# A nanobody against a blue copper domain

The target is a blue (type 1) copper domain-containing protein from Nitrososphaerota.

Target sequence: MKQTIKENTVDIVGIESPFFSPNIINVLPRQTITFDNIDGNQHTITSVKAGTIEPDGKFDSKLLAPGKKFEITLNEKGTYEYFCAVHPPMRGKIIIS

Starting nanobody, numbered sequentially along the chain: QVQLQESGGGLVQAGGSLRLSCAASGNISSILQMGWYRQAPGKEREFVAGIYRTNTFYADSVKGRFTISRDNAKNTVYLQMNSLKPEDTAVYYCAAYDGDAPRFYWGQGTQVTVSS

Folding the sequences together gives this model.
């Protein structure tokens, strides 16, 4: 029997809450994290300084078209905040622990 | 470089309206999104409204009262603010996101004061 669990995947849902599903994801260091744009709009996954909209350069998908995926790995333990730079209310977190 | 020039701020009584404008100039070919942020005294700057292509989006606190629009021929975005409340008092900043940089460019801000 196939389990339908999407390991280490964040769906980009849309421009209305919840924006990302899950909006907080816990991942082990060096494991691949997949962002899957299942929305009809283009989006970015852009890392920011905590509590701000200031890009911090840790990752940036650039514009990600509907149906496209963006993959990253993060080595350092900690909390990483990101948002969609073209839809700023869309924010999420990655916890590497 | 991108230059943003805000205008239209001022003093208005609660329940009133104001319209802010932000004209963009310079090397704007890679600008993807434009919008408005605000900062009240002693508070952090917060998102108000944005526009990207045909999508508009708003902070929950302003939905139904504020409307963002864009005139592409003038490279100008507008913020129509209706039903203003004292808690809308802030400096309003225009921002533009350059997807190639990537970075935000910011205007100088325009004061909006809503008196009871």
């Amino acid at each position: 029997m196939k389990q339908t669990i999407k390991e280490n995947t964040v769906d980009i849902v849309g421009i209305e809450s919840p924006f990302f599903s899950p909006n907080i994801i816990n991942v082990l260091p060096r494991q691949t994290i997949t962002f899957d744009n299942i929305d009809g709009n283009q989006h970015t996954i852009t890392s920011v300084k905590a509590g701000t909209i200031e890009p911090d350069g840790k990752f940036d998908s650039k514009l990600l078209a509907p149906g496209k995926k963006f993959e990253i790995t993060l080595n350092e333990k900690g909390t990483y905040e990101y948002f969609c730079a073209v839809h700023p209310p869309m924010r999420g977190k990655i916890i590497i622990s | 470089q991108v230059q943003l020039q805000e205008s239209g701020g001022g003093l208005v009584q609660a329940g009133g309206s104001l319209r802010l404008s932000c004209a963009a100039s310079g090397n704007i070919s890679s600008i993807l999104q434009m919008g408005w942020y605000r900062q009240a005294p002693g508070k952090e700057r917060e998102f108000v409204a944005g526009i990207y292509r045909t999508n508009t989006f708003y902070a929950d606190s302003v939905k139904g009262r504020f409307t963002i629009s864009r005139d592409n021929a003038k490279n100008t975005v507008y913020l129509q603010m209706n039903s203003l409340k004292p808690e809308d008092t802030a400096v309003y900043y225009c921002a533009a996101y350059d997807g190639d940089a990537p970075r935000f460019y910011w205007g100088q801000g325009t004061q909006v004061t809503v008196s009871s």

All structures and outcomes here are computed predictions, and real binding may differ.

## The CDR2 and CDR3 loops

Q: Binder Phe57 in CDR2 packs against target Val86, His87, Pro88 and Pro89, while CDR3's Gly99 grazes target Lys62 and Pro102 grazes Asp60 and Lys62. If we introduce p.Phe57Trp, p.Gly99Tyr and p.Pro102Tyr together, should we expect improvement?

A: No, expect a decline, with no reliable binding position. Three larger side chains may crowd the interface, but none can be singled out.

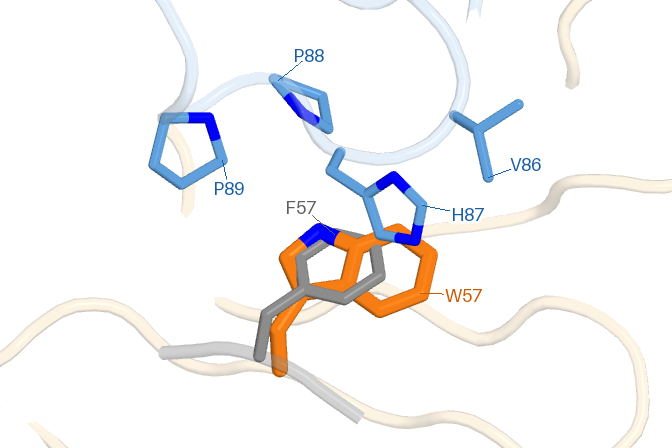
The p.Phe57Trp site near target Val86, His87, Pro88 and Pro89, with the old side chain gray, the new one orange and target residues blue. In every panel, a dashed line is a polar contact in that particular model; some don't hold up in repeat predictions, and the text doesn't count them.

Q: Binder Tyr97 in CDR3 rests on target Ala85. Is p.Tyr97Lys likely to harm binding?

A: Yes, likely very harmful. The complex becomes uncertain, perhaps because a flexible, charged chain replaces a ring on a nonpolar spot.

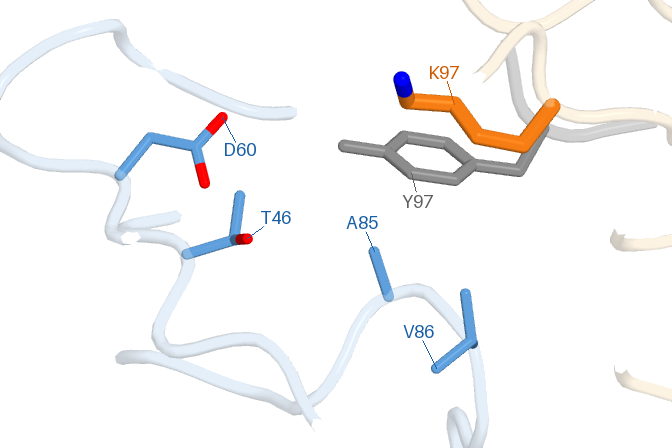
The p.Tyr97Lys variant on the earlier pose, near target Thr46, Asp60, Ala85 and Val86.

Q: Binder Phe57 covers target Val86 through Pro89. Is predicted binding preserved, improved or reduced following p.Phe57Lys?

A: Greatly reduced, and no dependable pose emerges. A long, positive side chain probably suits this largely nonpolar loop poorly.

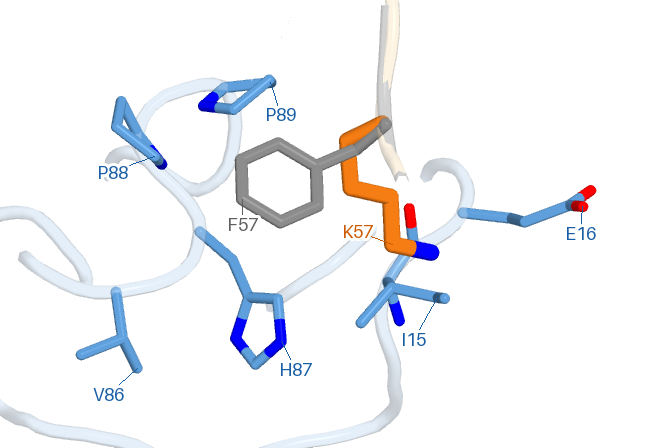
The p.Phe57Lys variant on the earlier pose, near target Ile15, Glu16 and Val86 through Pro89.

Q: Binder Arg103 in CDR3 has no lasting target contact. With p.Arg103Lys, how would the design fare against the running best, still the starting nanobody?

A: Likely better, and it becomes the running best. Lys103 makes no steady contact either, although binder Asn55 now packs against and hydrogen-bonds to target His87. The contacts do not explain this indirect effect.

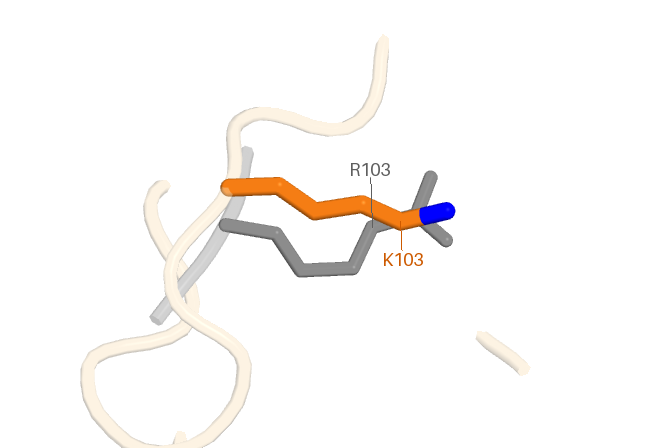
The p.Arg103Lys site, with no target residue close enough to draw.

Q: Binder Tyr97 now lies against both target Ala85 and Val86. Could p.Tyr97Gly weaken the interaction?

A: Yes, it likely weakens it greatly. The binder cannot be placed with confidence. Glycine adds no charge, so losing the ring's packing may be damaging in itself.

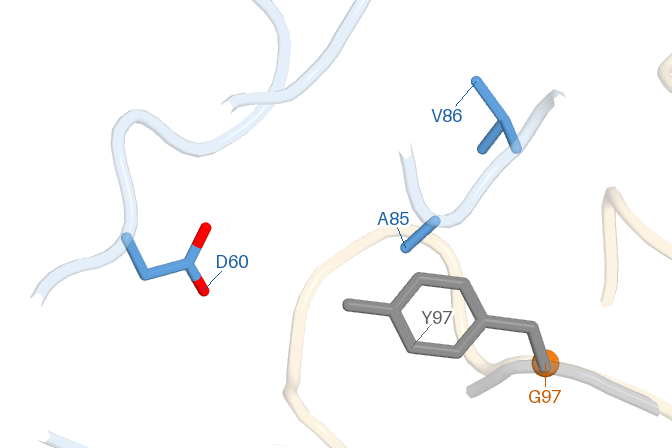
The p.Tyr97Gly variant on the earlier pose, near target Asp60, Ala85 and Val86.

Q: Binder Pro102 only brushes target Pro55, Asp60 and Lys62. If we introduce p.Pro102Val, should we expect improvement?

A: Yes, improvement is expected, and the substitution is kept. Val102 packs against target Pro55 and Asp60, and binder Asp100 gains a backbone hydrogen bond to target Lys62, though Tyr97 leaves target Val86. A compact branched residue may fill the space better while letting CDR3 settle.

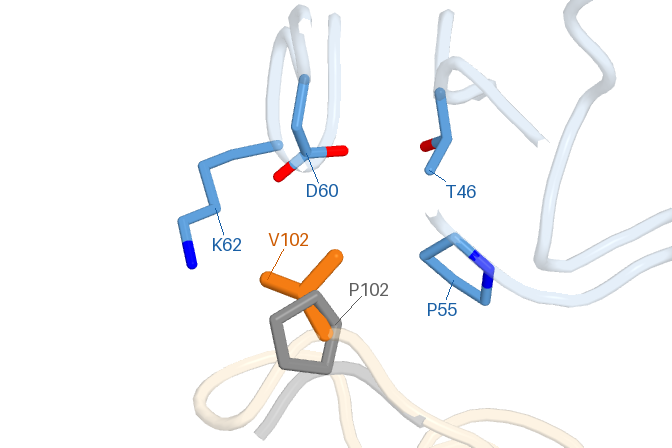
The p.Pro102Val site near target Thr46, Pro55, Asp60 and Lys62.

## CDR2 beside target Gln42

Q: Binder Arg53 hydrogen-bonds to target Gln42. Is p.Arg53Gly likely to harm binding?

A: Yes, likely harmful. Gly53 holds no steady contact. Binder Phe57 gains target Val86, but Gln33 loses target Pro88, Tyr52 stops packing on target His87, and Asn55 loses its hydrogen bond there. Glycine may loosen the whole loop.

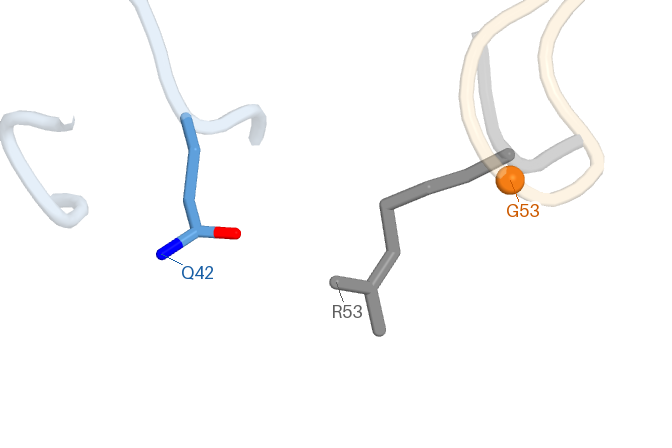
The p.Arg53Gly site beside target Gln42.

Q: With that same bond from binder Arg53 to target Gln42 in place, is predicted binding preserved, improved or reduced following p.Arg53Glu?

A: Improved, giving a new running best. Yet Glu53 only grazes target Gln42, and binder Asn55 stops packing on target His87, so contacts do not explain the gain. Arginine's bond appears dispensable, suggesting that glycine's problem is flexibility.

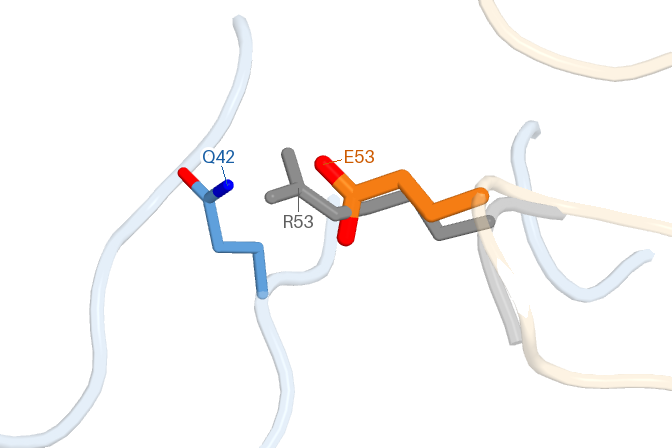
The p.Arg53Glu site beside target Gln42.

## Around target Lys62, Leu63 and Val86

Q: Binder Gly99 now makes a backbone hydrogen bond to target Lys62. With p.Gly99Glu, how would the design fare against the running best?

A: Likely far worse. Glu99 keeps the bond and packs against target Lys62, but binder Asp100 loses its own bond to that lysine and Val102 leaves target Asp60. Despite the attractive charge pairing, a side chain here may distort CDR3.

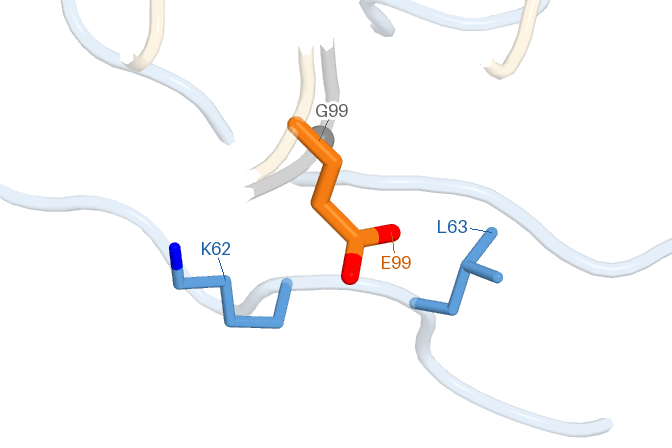
The p.Gly99Glu site near target Lys62 and Leu63.

Q: Binder Gln33 in CDR1 spans target Val86 and Pro88. Could p.Gln33Asn weaken the interaction?

A: Yes, it likely does. Asn33 keeps only target Val86, though binder Tyr52 picks up target Leu63. One carbon shorter, asparagine seemingly cannot reach the proline.

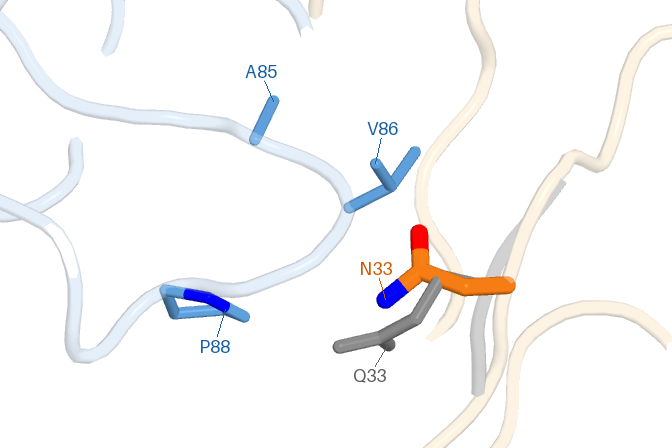
The p.Gln33Asn site near target Ala85, Val86 and Pro88.

Q: Binder Leu32 in CDR1 nestles against target Leu63 and Val86. If we introduce p.Leu32Arg, should we expect improvement?

A: No, expect a steep decline, without a trustworthy pose. These two nonpolar target residues probably offer nothing to offset burying a charge.

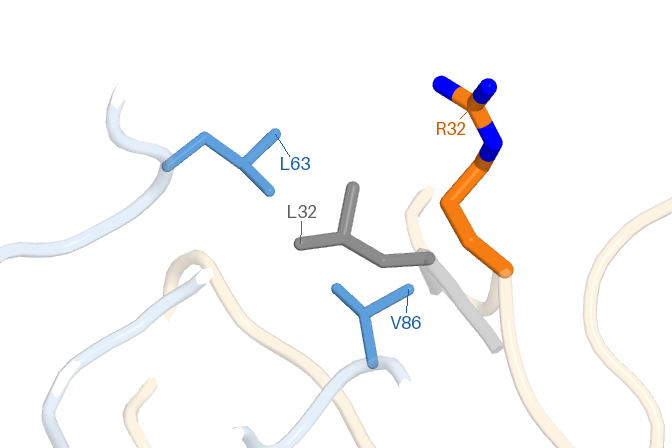
The p.Leu32Arg site near target Leu63 and Val86.

Q: Binder Tyr52 in CDR2 leans on target Val86 and His87. Is p.Tyr52Val likely to harm binding?

A: Yes, likely very harmful. Val52 hardly reaches either. Binder Leu32 and Gln33 lose target Val86, and Gly99 loses its bond to target Lys62, despite new packing by Tyr97, Val102 and Phe104. The ring may brace the neighboring loops.

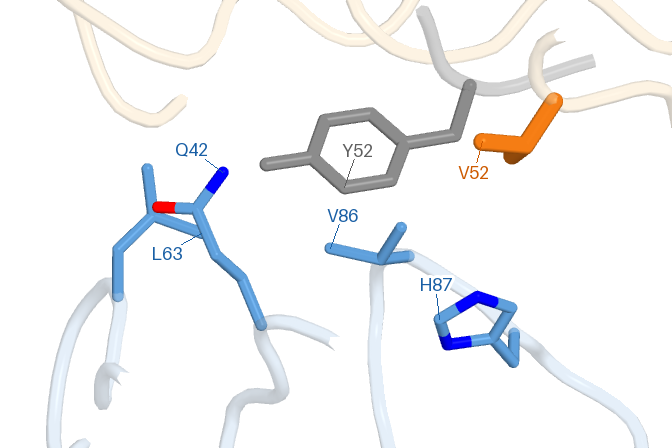
The p.Tyr52Val site near target Gln42, Leu63, Val86 and His87.

## Around target Ile53, Phe83 and Ala85

Q: Binder Phe104 in CDR3 packs against target Ile53 and Phe83. Is predicted binding preserved, improved or reduced following p.Phe104Tyr?

A: Sharply reduced. Tyr104 keeps target Phe83, packs on Ala85 and hydrogen-bonds to its backbone, but leaves Ile53. Although some packing appears elsewhere, binder Leu32 loses target Val86, and both backbone bonds to target Lys62 vanish. Satisfying the hydroxyl may pull the binder out of position.

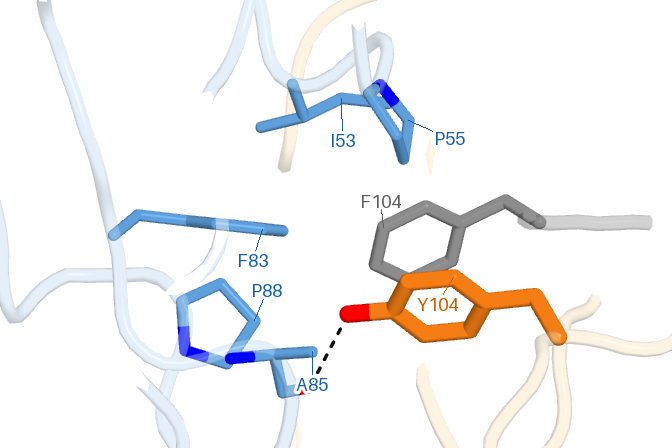
The p.Phe104Tyr site near target Ile53, Pro55, Phe83, Ala85 and Pro88.

Q: Binder Leu32 touches target Leu63 and Val86, Tyr97 touches target Ala85, and Phe104 touches target Ile53 and Phe83. With p.Leu32Met, p.Tyr97Phe and p.Phe104Asn, how would the design fare against the running best?

A: Likely far worse, with no clear binding position. A small polar residue at 104 is a plausible cause, but the three effects cannot be separated.

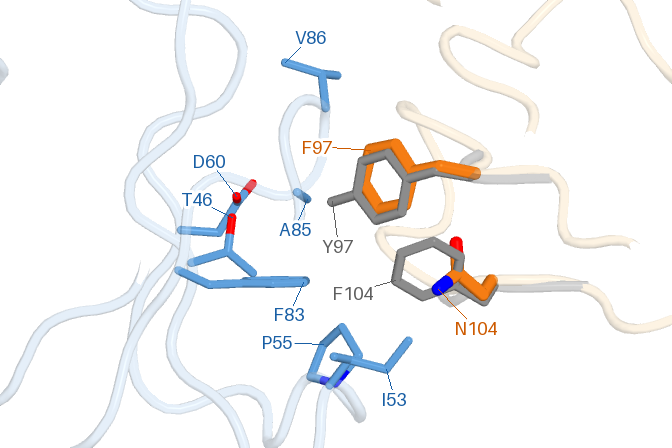
The p.Tyr97Phe and p.Phe104Asn sites on the earlier pose, near target Ile53, Phe83, Ala85 and Val86.

Q: Binder Tyr97 still sits on target Ala85. Could p.Tyr97Arg weaken the interaction?

A: Yes, it likely weakens it severely, leaving the pose unresolved. Arginine's flat but charged tip appears to be no substitute for an aromatic ring.

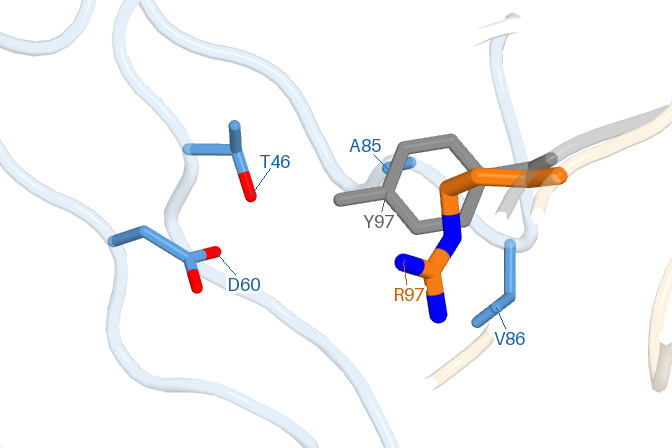
The p.Tyr97Arg variant on the earlier pose, near target Thr46, Asp60, Ala85 and Val86.

Q: If we introduce p.Tyr97Glu at that same contact with target Ala85, should we expect improvement?

A: No, expect a large decline and again no credible pose. Both charges and glycine fare badly, pointing to a need for uncharged bulk.

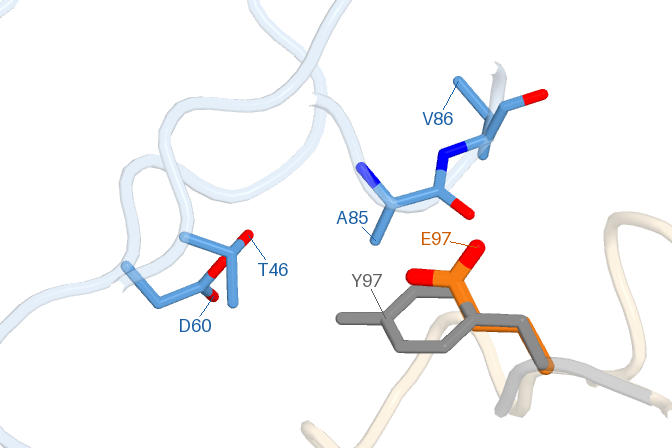
The p.Tyr97Glu variant on the earlier pose, near target Thr46, Asp60, Ala85 and Val86.

Q: Binder Tyr97 meets target Ala85, Val102 meets target Pro55 and Asp60, and Phe104 meets target Ile53 and Phe83. Are p.Tyr97Phe, p.Val102Leu and p.Phe104Leu together likely to harm binding?

A: Yes, likely very harmful, and the binder's placement is uncertain. All three replacements are nonpolar, so shape or the tyrosine hydroxyl may matter. This step cannot tell which.

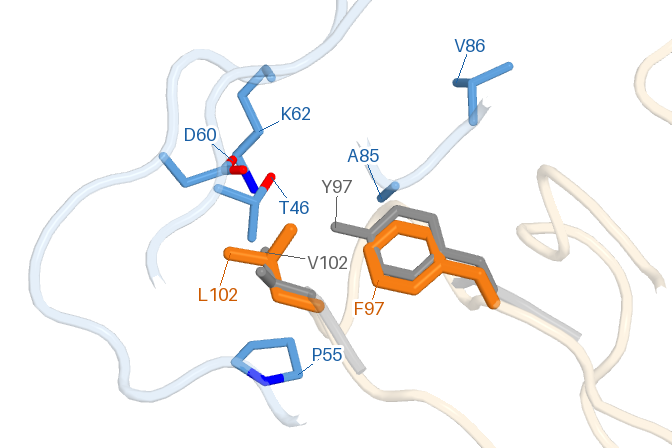
The p.Val102Leu and p.Tyr97Phe sites near target Pro55, Asp60, Ala85 and Val86.

## CDR1 and CDR2 along the target's His87 loop

Q: Binder Gln33 contacts target Val86 and Pro88, Tyr52 contacts target Val86 and His87, and Phe57 contacts target His87, Pro88 and Pro89. Is predicted binding preserved, improved or reduced following p.Gln33Phe, p.Tyr52Phe and p.Phe57Ser?

A: Improved, and all three are kept. Phe33 retains both partners, Phe52 adds target Gln42 and Leu63, and Ser57 touches only target Pro89. Binder Glu53 now hydrogen-bonds to target Gln42, and Asn55 packs on target His87 again. A smaller residue at 57 may make room for the two rings, but credit belongs to the set.

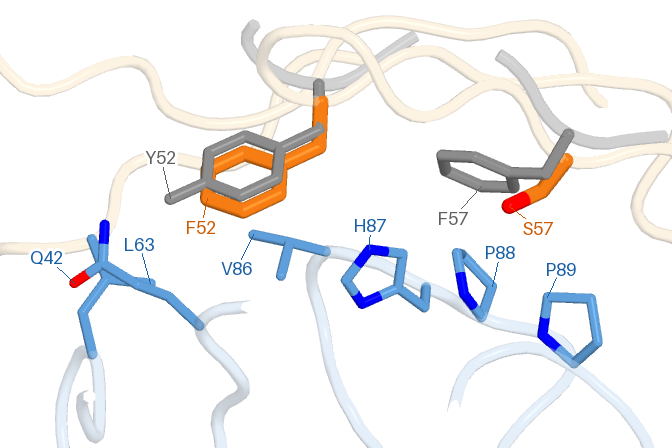
The p.Tyr52Phe and p.Phe57Ser sites near target Gln42, Leu63 and Val86 through Pro89.

## The whole interface

The best design overall carries p.Gln33Phe, p.Tyr52Phe, p.Arg53Glu, p.Phe57Ser, p.Pro102Val and p.Arg103Lys. It is predicted to be far better than the start, with a confidently modelled interface.

Final sequence: QVQLQESGGGLVQAGGSLRLSCAASGNISSILFMGWYRQAPGKEREFVAGIFETNTSYADSVKGRFTISRDNAKNTVYLQMNSLKPEDTAVYYCAAYDGDAVKFYWGQGTQVTVSS

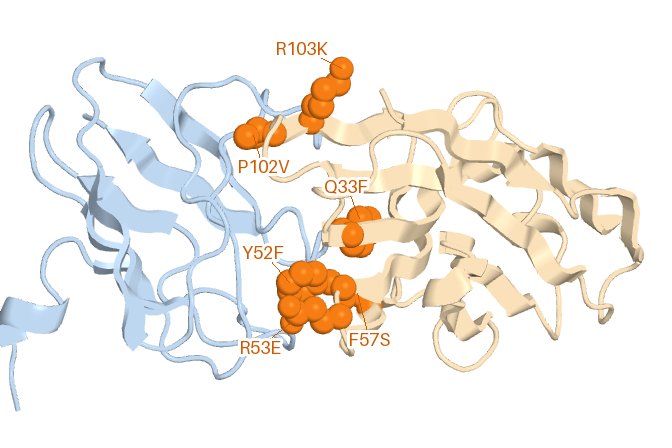
The final complex, with the target pale blue, the binder pale orange and side chains that differ from the start as orange spheres.

The predictions favor nonpolar cover for target Leu63 and the loop from Ala85 to Pro89: leucine at binder 32, a side chain at 33 that reaches target Pro88, a ring at 52 and tyrosine at 97. Binder Phe104 suits target Ile53 and Phe83. Framework residues, never varied here, complete the packing, with Tyr37 and Trp106 on target Ile53 and Phe47 on target Pro88 and Pro89.

Around this core, the predictions favor binder Glu53 by target Gln42, Asn55 bonding to target Asn41 and His87, and Val102 on target Pro55 and Asp60. They also favor lysine at binder 103, and glycine at 99, where the backbone joins Asp100's in holding target Lys62. Serine at binder 57 is supported only alongside Phe33 and Phe52.

They argue against the charged residues tried at binder 32, 57, 97 and 99, shorter side chains at 33 and 52, glycine at 53 or 97, and a hydroxyl on the ring at 104.